A binder for this site has to cover exposed nonpolar side chains while accommodating the charged groups around them. The target is the alkyl hydroperoxide reductase/thiol-specific antioxidant/Mal allergen protein of Saccharophagus degradans, and the binder is a three-helix miniprotein of 67 residues. None of these binders has been made or assayed, so all structures and binding effects are predictions.

Target sequence: MNRLMAFLFIVFSIQAFAQEQIEVGVKVGEKAPELSVVDAQGKPQTLASLTGEQGLVVVFFRSADWCPFCKRHLIEIKDWVKPLGEKGFNVVGVSYDSPATLAAFSKAKDINFTLLADQNVATVKAYNIVNSGYKPGDDNYGIPYPGAVIIDKAGVVRYSYFYEGYKKRVQWQTIEPALNTLTAK

Starting binder: QLSARELAYRISRLFHYMDRHGLHNNPAYRRRLRRLEDRAEATDDGAEWYRRFDQYDDEDEEDEAAQ

Predicted complex (target, then binder):
């Protein structure tokens, strides 16, 4: 009885993890909102300046400063850059971090794709991914729900996936099939 | 001297606690986390650091529920 109840509790906790995905963010088929961002050097960037020949993968993450799951994920995304480029896609990362924070991380880990600082929470608000656990005035206000969108060359959202918790991140195994549907046509 | 596995475990537990309690801007906790990450990166197996990091997340939730 008690040992079975302990195992059932563990199983229940695993099921809670499986429900960390949250239905927020821009919807597939919508025109992607503009990015209100600067790069690590403080230069403004736009969808037009960042989009590859076939589109753009935008990865939203919580912090390259204090979030170990984010740091691991950004390092993993380095391996995405080449196969994305072969399909005509650029990839960028967006967070609430300062440009200086993003520059330091990018240098320290030899990040080979553009990291972008959201300006005044504007991108996170426009994409409907403001993490409701943080209020205006909180130090961590502007943290997005982590996730990703894929925007095609026409500026249309073709993939939109976000998570509530801190552990789950979009994986190559979900990105690649979505991209294949875009490039096969 | 702690292994990459032991450091990954400590990083996961400390970060889970910080995330649960909104301590991302607390300087003492950020410094503790940074020191653990630096030590993990200094091991011969940086890939082991990243791989082992995820393995303890379920245990952290179970420990949390026990409190």
């Amino acid at each position: 009885m008690n040992r079975l109840m302990a195992f059932l509790f563990i199983v229940f906790s695993i099921q809670a993890f499986a429900q960390e995905q949250i239905e927020v963010g821009v919807k597939v088929g919508e025109k992607a909102p503009e990015l209100s961002v600067v790069d690590a050097q403080g230069k403004p960037q736009t969808l037009a300046s960042l989009t590859g020949e076939q589109g753009l993968v935008v990865v939203f993450f919580r912090s390259a400063d204090w979030c170990p799951f984010c740091k691991r994920h950004l390092i993993e995304i380095k391996d995405w850059v080449k196969p994305l480029g072969e399909k005509g896609f650029n990839v960028v990362g967006v967070s609430y971090d300062s440009p200086a924070t993003l520059a330091a991380f990018s240098k320290a880990k030899d990040i080979n794709f553009t990291l972008l600082a959201d300006q005044n929470v504007a991108t996170v608000k426009a994409y409907n991914i403001v993490n409701s656990g943080y209020k205006p005035g909180d130090d961590n206000y502007g943290i997005p729900y982590p996730g990703a969108v894929i925007i095609d060359k026409a500026g249309v959202v073709r993939y939109s996936y976000f998570y509530e918790g801190y552990k789950k991140r979009v994986q190559w195994q979900t990105i690649e099939p979505a991209l294949n549907t875009l490039t096969a046509k | 001297q702690l292994s990459a596995r032991e450091l990954a475990y400590r990083i996961s537990r400390l970060f889970h606690y910080m995330d649960r309690h909104g301590l991302h801007n607390n300087p003492a906790y950020r410094r503790r986390l940074r020191r653990l990450e630096d030590r993990a990166e200094a091991t011969d197996d940086g890939a082991e650091w990243y791989r082992r990091f995820d393995q303890y997340d379920d245990e952290d939730e179970e420990d949390e529920a026990a409190q």

Each step mutates the template, meaning the best design so far, and is compared with it. Mutation names always refer to the binder.

In step 1, p.Ile11Lys + p.Glu61Leu is expected to reduce affinity sharply. In the template, Ile11 of helix 1 rests on target Pro68, and loop residue Glu61 pairs with target Lys167. The mutations plausibly put a charge into a nonpolar contact and remove an ion pair, but the variant cannot be placed reliably, and neither effect is isolated.

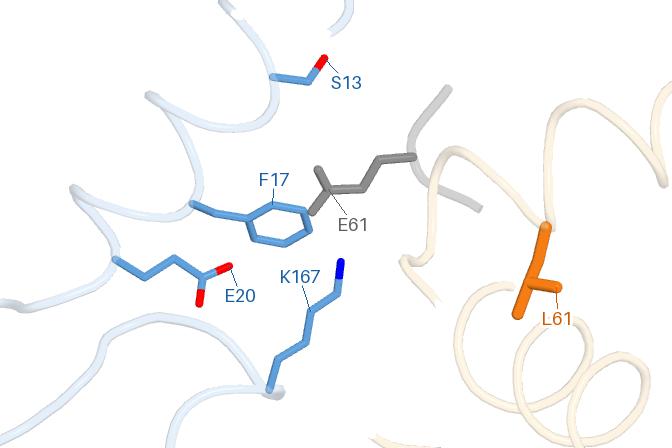
p.Glu61Leu overlaid on the template pose near target Lys167, with the old side chain gray, the new one orange and target residues blue. Each close-up shows one of several predicted models, with close polar atoms joined by dashes; some don't hold up in repeat predictions, and the text doesn't count them.

Step 2, p.Phe15Arg + p.Tyr50Trp, is computed to be strongly unfavorable. Phe15 of helix 1 lies against target Trp66, Cys67, Pro68, Phe69 and Tyr166, while Tyr50 of helix 3 covers target Arg72 and Ile75. The variant's binding mode is uncertain. Arginine seems ill suited to that hydrophobic patch, though the bulkier tryptophan may contribute.

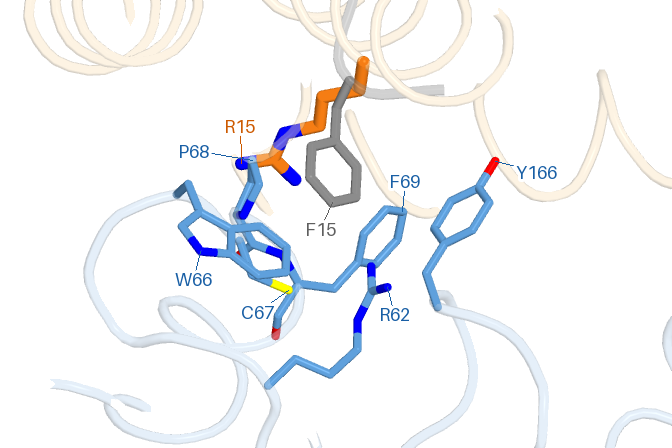
p.Phe15Arg overlaid on the template pose, with target Trp66, Pro68, Phe69 and Tyr166.

Lower affinity is expected from p.Arg30Ile + p.Leu33Ala in step 3. On helix 2, Arg30 forms a salt bridge with target Asp65, and Leu33 touches target Pro68. No dependable pose emerges, but isoleucine cannot form the ion pair and alanine offers less surface to the proline.

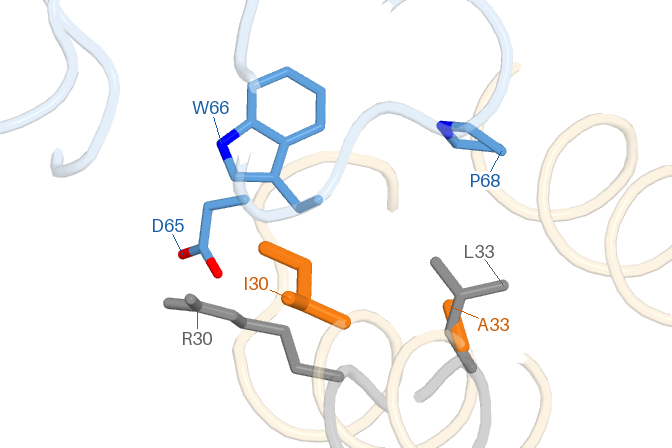
p.Arg30Ile + p.Leu33Ala, with target Asp65, Trp66 and Pro68.

Step 4 introduces p.Glu41Arg alone, which is computed to be unfavorable. Glu41 of helix 2 pairs with target Lys109. Although the new geometry is unresolved, the reversal probably turns attraction into repulsion.

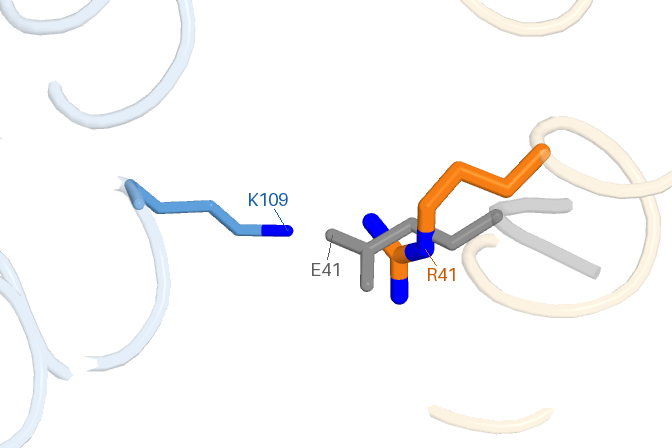
p.Glu41Arg beside target Lys109.

The pair p.Phe15Asp + p.Tyr50Thr, in step 5, is expected to reduce affinity. Small polar side chains replace the rings that cover the target's Pro68 patch and Ile75. Lost packing is a reasonable inference, with no trustworthy pose to confirm it.

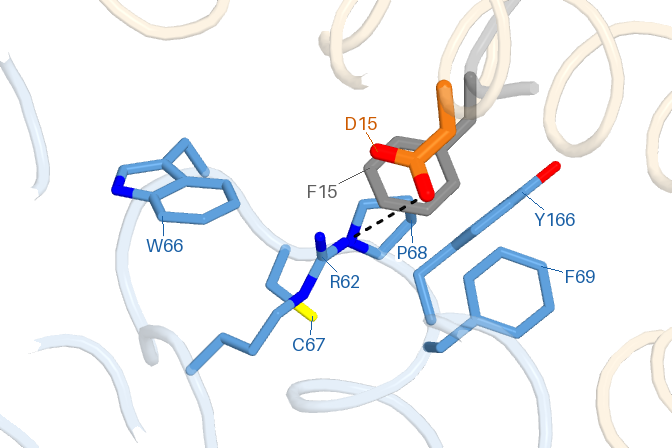
p.Phe15Asp, with target Trp66, Pro68, Phe69 and Tyr166.

In step 6, p.Arg52Tyr is expected to enhance affinity, and the variant becomes the template. Neither residue at this helix 3 position touches the target consistently, so contacts do not explain the gain. An effect on the binder's own fold or net charge is possible.

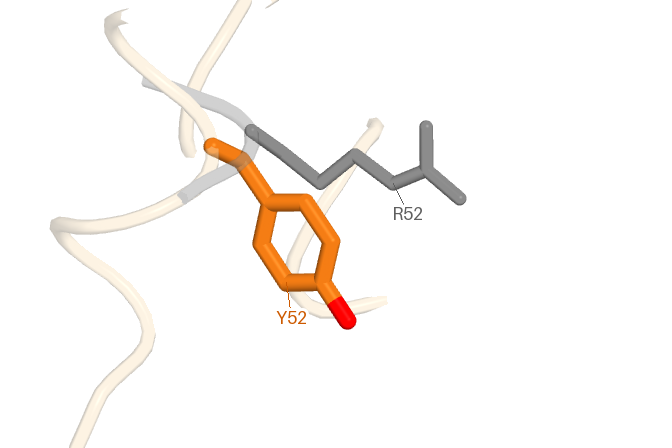
p.Arg52Tyr, with no target residue near enough to draw.

Step 7, p.Asp19Lys, is computed to be unfavorable. Asp19 of helix 1 forms a salt bridge with target Arg62 and lies against target Tyr166. Lysine keeps the tyrosine contact but brings its positive charge close to the arginine, which points to electrostatics as the cause.

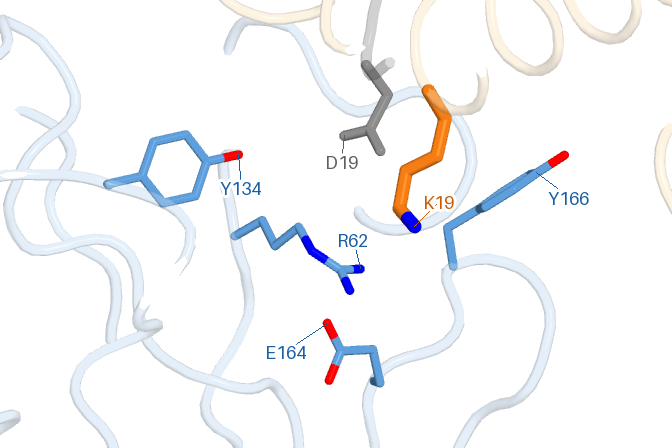
p.Asp19Lys, with target Arg62 and Tyr166.

A reduction in affinity is expected for p.His24Arg + p.Tyr50Trp in step 8. Loop residue His24 contacts target Trp66 and hydrogen-bonds to target Asn140. Arginine stays on Trp66 but bonds to target Tyr134 instead, and approaches the like-charged Arg62. Binder Trp50 retains target Arg72 and loses Ile75. Either mutation could be responsible.

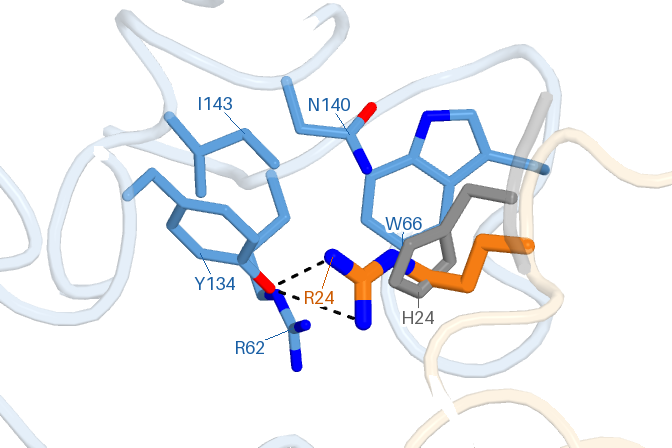
p.His24Arg, with target Arg62, Trp66, Tyr134 and Asn140.

Step 9 combines p.His16Ala + p.Ala47Trp, which is computed to be favorable and is carried forward. On helix 1, His16 packs against and hydrogen-bonds to target Tyr166, whereas alanine only grazes it. On helix 3, Ala47 has no lasting contact, but tryptophan reaches target Ile75 and Lys109. The added packing may outweigh the lost bond, although neither mutation is assessed alone.

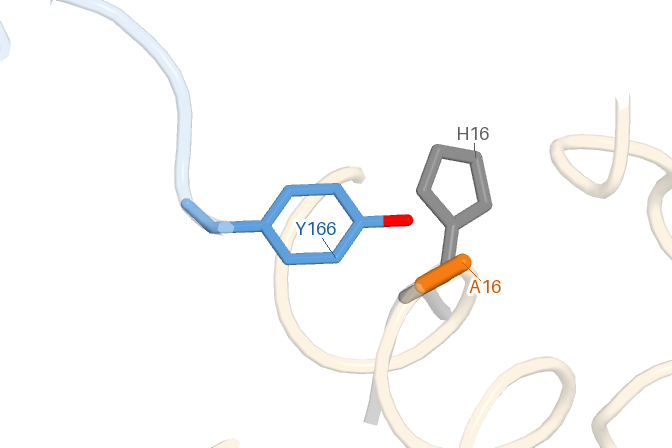
p.His16Ala beside target Tyr166.

In step 10, p.Phe15Leu + p.Glu37Arg is expected to reduce affinity substantially. Leucine is still hydrophobic but lacks the broad ring that spans the target's Pro68 patch. Arginine reverses the charge of Glu37, the helix 2 partner of target Lys71. The variant has no well-defined pose, and the double mutation leaves open whether leucine alone is tolerated.

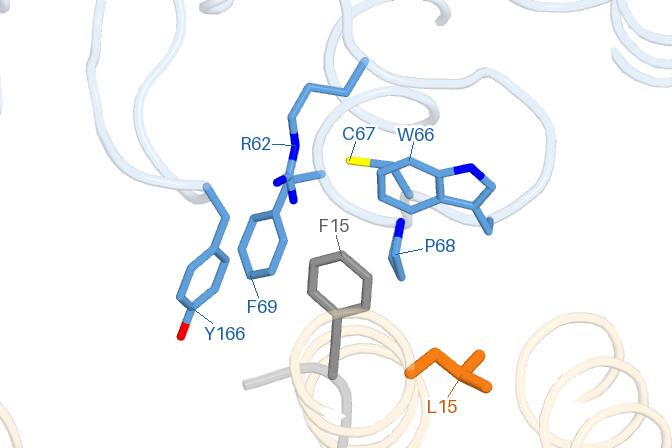
p.Phe15Leu overlaid on the template pose, with target Trp66, Pro68, Phe69 and Tyr166.

For step 11, p.Asp19Glu + p.Asn25His is expected to enhance affinity, and both mutations enter the template. Glu19 preserves the salt bridge to target Arg62 and the contact with Tyr166. In the loop, His25 keeps the asparagine's hydrogen bond to target Asn140, adds one to Tyr96 and rests on Asp139, while binder His24 loses packing against target Tyr134 and Asn140. The longer acid, the new loop contacts or both may supply the gain.

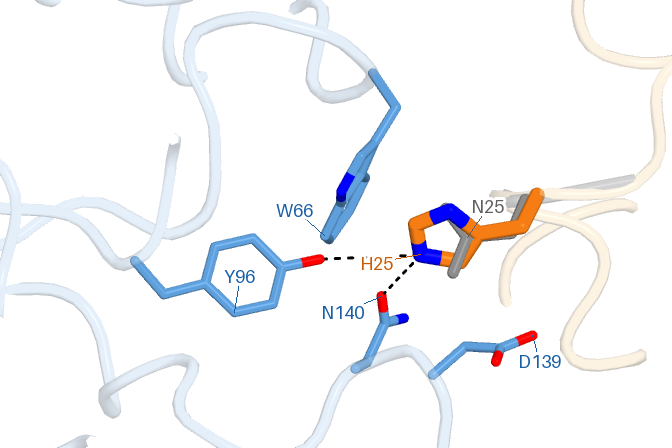
p.Asn25His, with target Tyr96, Asp139 and Asn140.

Step 12, p.Glu41Asp + p.Phe53Met, is computed to be favorable and gives the next template. Asp41 maintains the salt bridge to target Lys109, and Met53 of helix 3 covers target Pro68, Phe69 and Arg72 as phenylalanine does. Binder Tyr50 gains packing on target Lys71 and a backbone hydrogen bond with Arg72. The shorter acid and flexible methionine may together let the helices settle more closely.

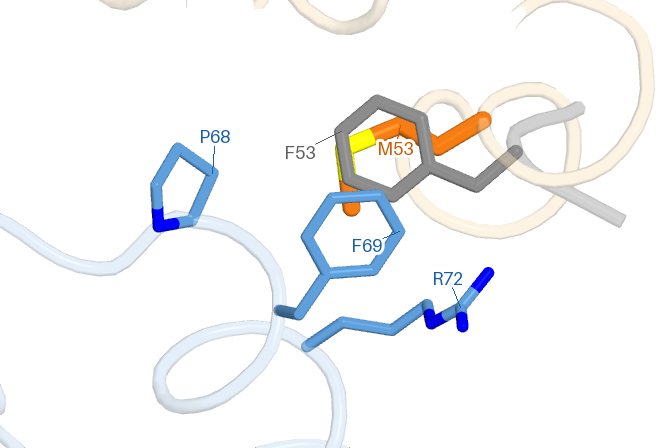
p.Phe53Met, with target Pro68, Phe69 and Arg72.

With p.Arg51Phe in step 13, predicted affinity is essentially unchanged, and the template stays. Arg51 of helix 3 scarcely reaches target Arg72, whereas phenylalanine lies against both Arg72 and Glu76. Binder His25 regains a hydrogen bond to target Tyr96, but the template's salt bridge from binder Asp58 to target Lys167 disappears, perhaps canceling these gains.

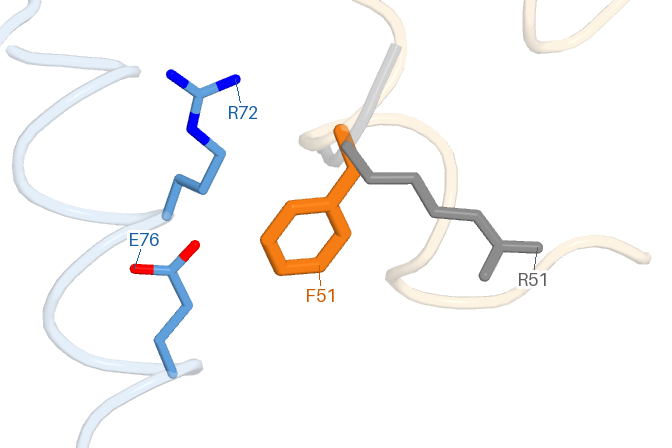
p.Arg51Phe, with target Arg72 and Glu76.

Step 14, p.Arg34Glu, is computed to be about neutral and is not retained. Arg34 of helix 2 pairs with target Asp65 but also sits near target Lys71. Glutamate gives up the salt bridge and trades one like-charge neighbor for another, Asp65, while binder Tyr50 loses its backbone bond. With opposite charges flanking this position, neither sign appears to have an advantage.

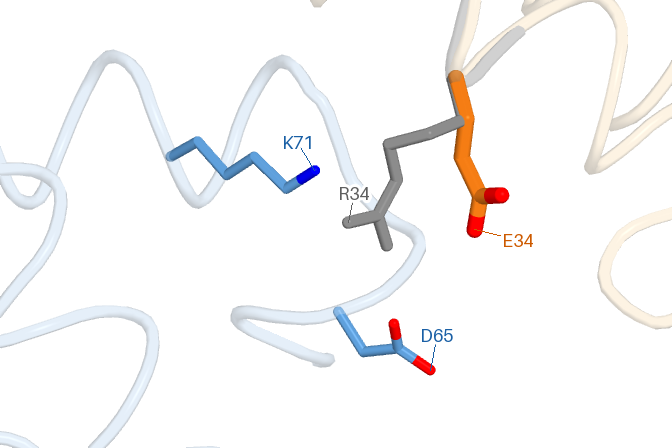
p.Arg34Glu, with target Asp65 and Lys71.

In step 15, p.Met53Gln + p.Asp58Asn is expected to reduce affinity. Glutamine keeps only target Phe69 among methionine's partners, and asparagine in the loop forfeits the salt bridge to target Lys167. The backbone bond of binder Tyr50 is also lost. Both replacements are similar in size to the originals, suggesting that hydrophobicity at 53, charge at 58 or both matter.

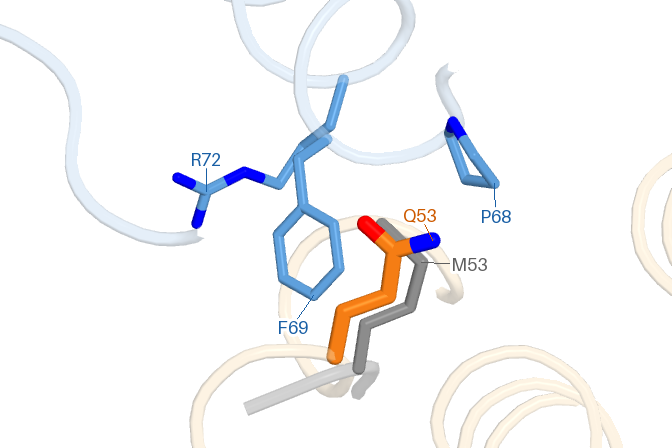
p.Met53Gln, with target Pro68, Phe69 and Arg72.

Step 16 makes the single mutation p.His24Tyr, computed to be unfavorable. Tyrosine lies against target Tyr134 and Asn140 but lacks histidine's Trp66 contact and its hydrogen bond to Asn140. Arginine also loses that bond in step 8, so the compact imidazole may be the better fit here.

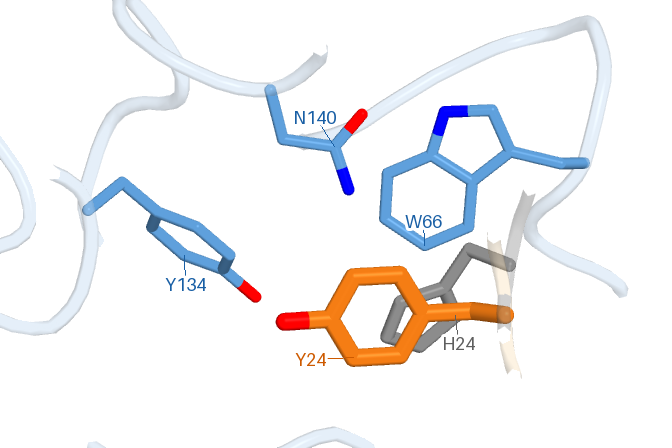
p.His24Tyr, with target Trp66, Tyr134 and Asn140.

A large reduction in affinity is expected from p.Glu37Val + p.Tyr50Lys in step 17. Valine abandons the salt bridge to target Lys71 and makes no persistent contact. Binder Lys50 keeps its packing and backbone bond with target Arg72 but loses Lys71 and Ile75. Removing an acid and adding a base beside this positive helix probably compounds the lost packing.

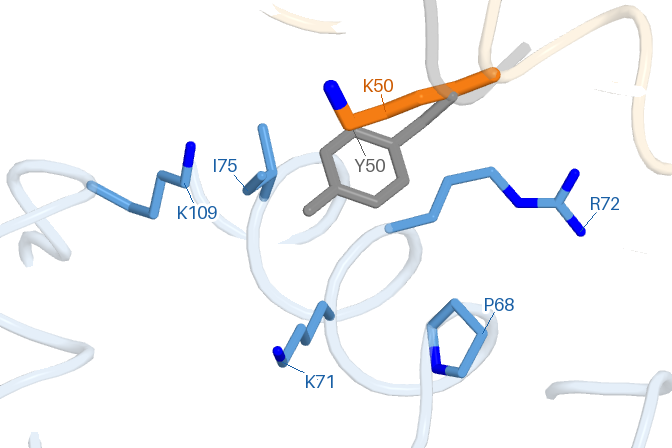
p.Tyr50Lys, with target Lys71, Arg72 and Ile75.

The best design overall is the template from step 12, carrying p.His16Ala + p.Asp19Glu + p.Asn25His + p.Glu41Asp + p.Ala47Trp + p.Arg52Tyr + p.Phe53Met. Its interface is modelled with confidence, and its predicted binding is much better than that of the starting binder.

Final binder: QLSARELAYRISRLFAYMERHGLHHNPAYRRRLRRLEDRADATDDGWEWYRYMDQYDDEDEEDEAAQ

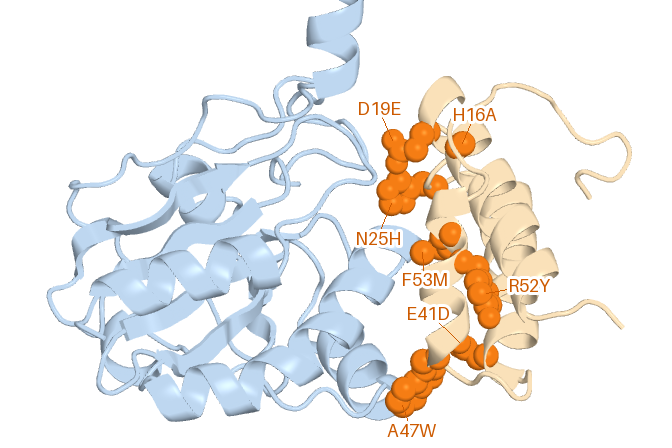
The final complex, with the target pale blue, the binder pale orange and side chains that differ from the start shown as orange spheres.

The predictions favor a nonpolar center in which binder Phe15, supported by Ile11, Leu33 and Met53, covers the target patch around Pro68 and Phe69. Binder Tyr50 and Trp47 extend this cover to target Ile75. Every variant replacing Phe15 or Tyr50 fares worse, although each also carries a second mutation.

Around that center, the predictions favor acids facing the target's bases: Glu19 with Arg62, Glu37 with Lys71, Asp41 with Lys109, Asp54 with Arg72 and Asp58 with Lys167. The evidence is clearest at binder positions 19 and 41, where charge reversal alone is unfavorable, while position 54 is untested. Binder Arg30 complements target Asp65, and histidines at 24 and 25 suit the target loop at Asn140. Tyrosine is favored at binder position 52 without a direct contact, and positions 34 and 51 tolerate the replacements tried. The features to avoid are charged or polar groups in the nonpolar center, positive charges facing target Arg62, Lys71 or Lys109, and larger side chains at binder position 24 that give up the hydrogen bond to target Asn140.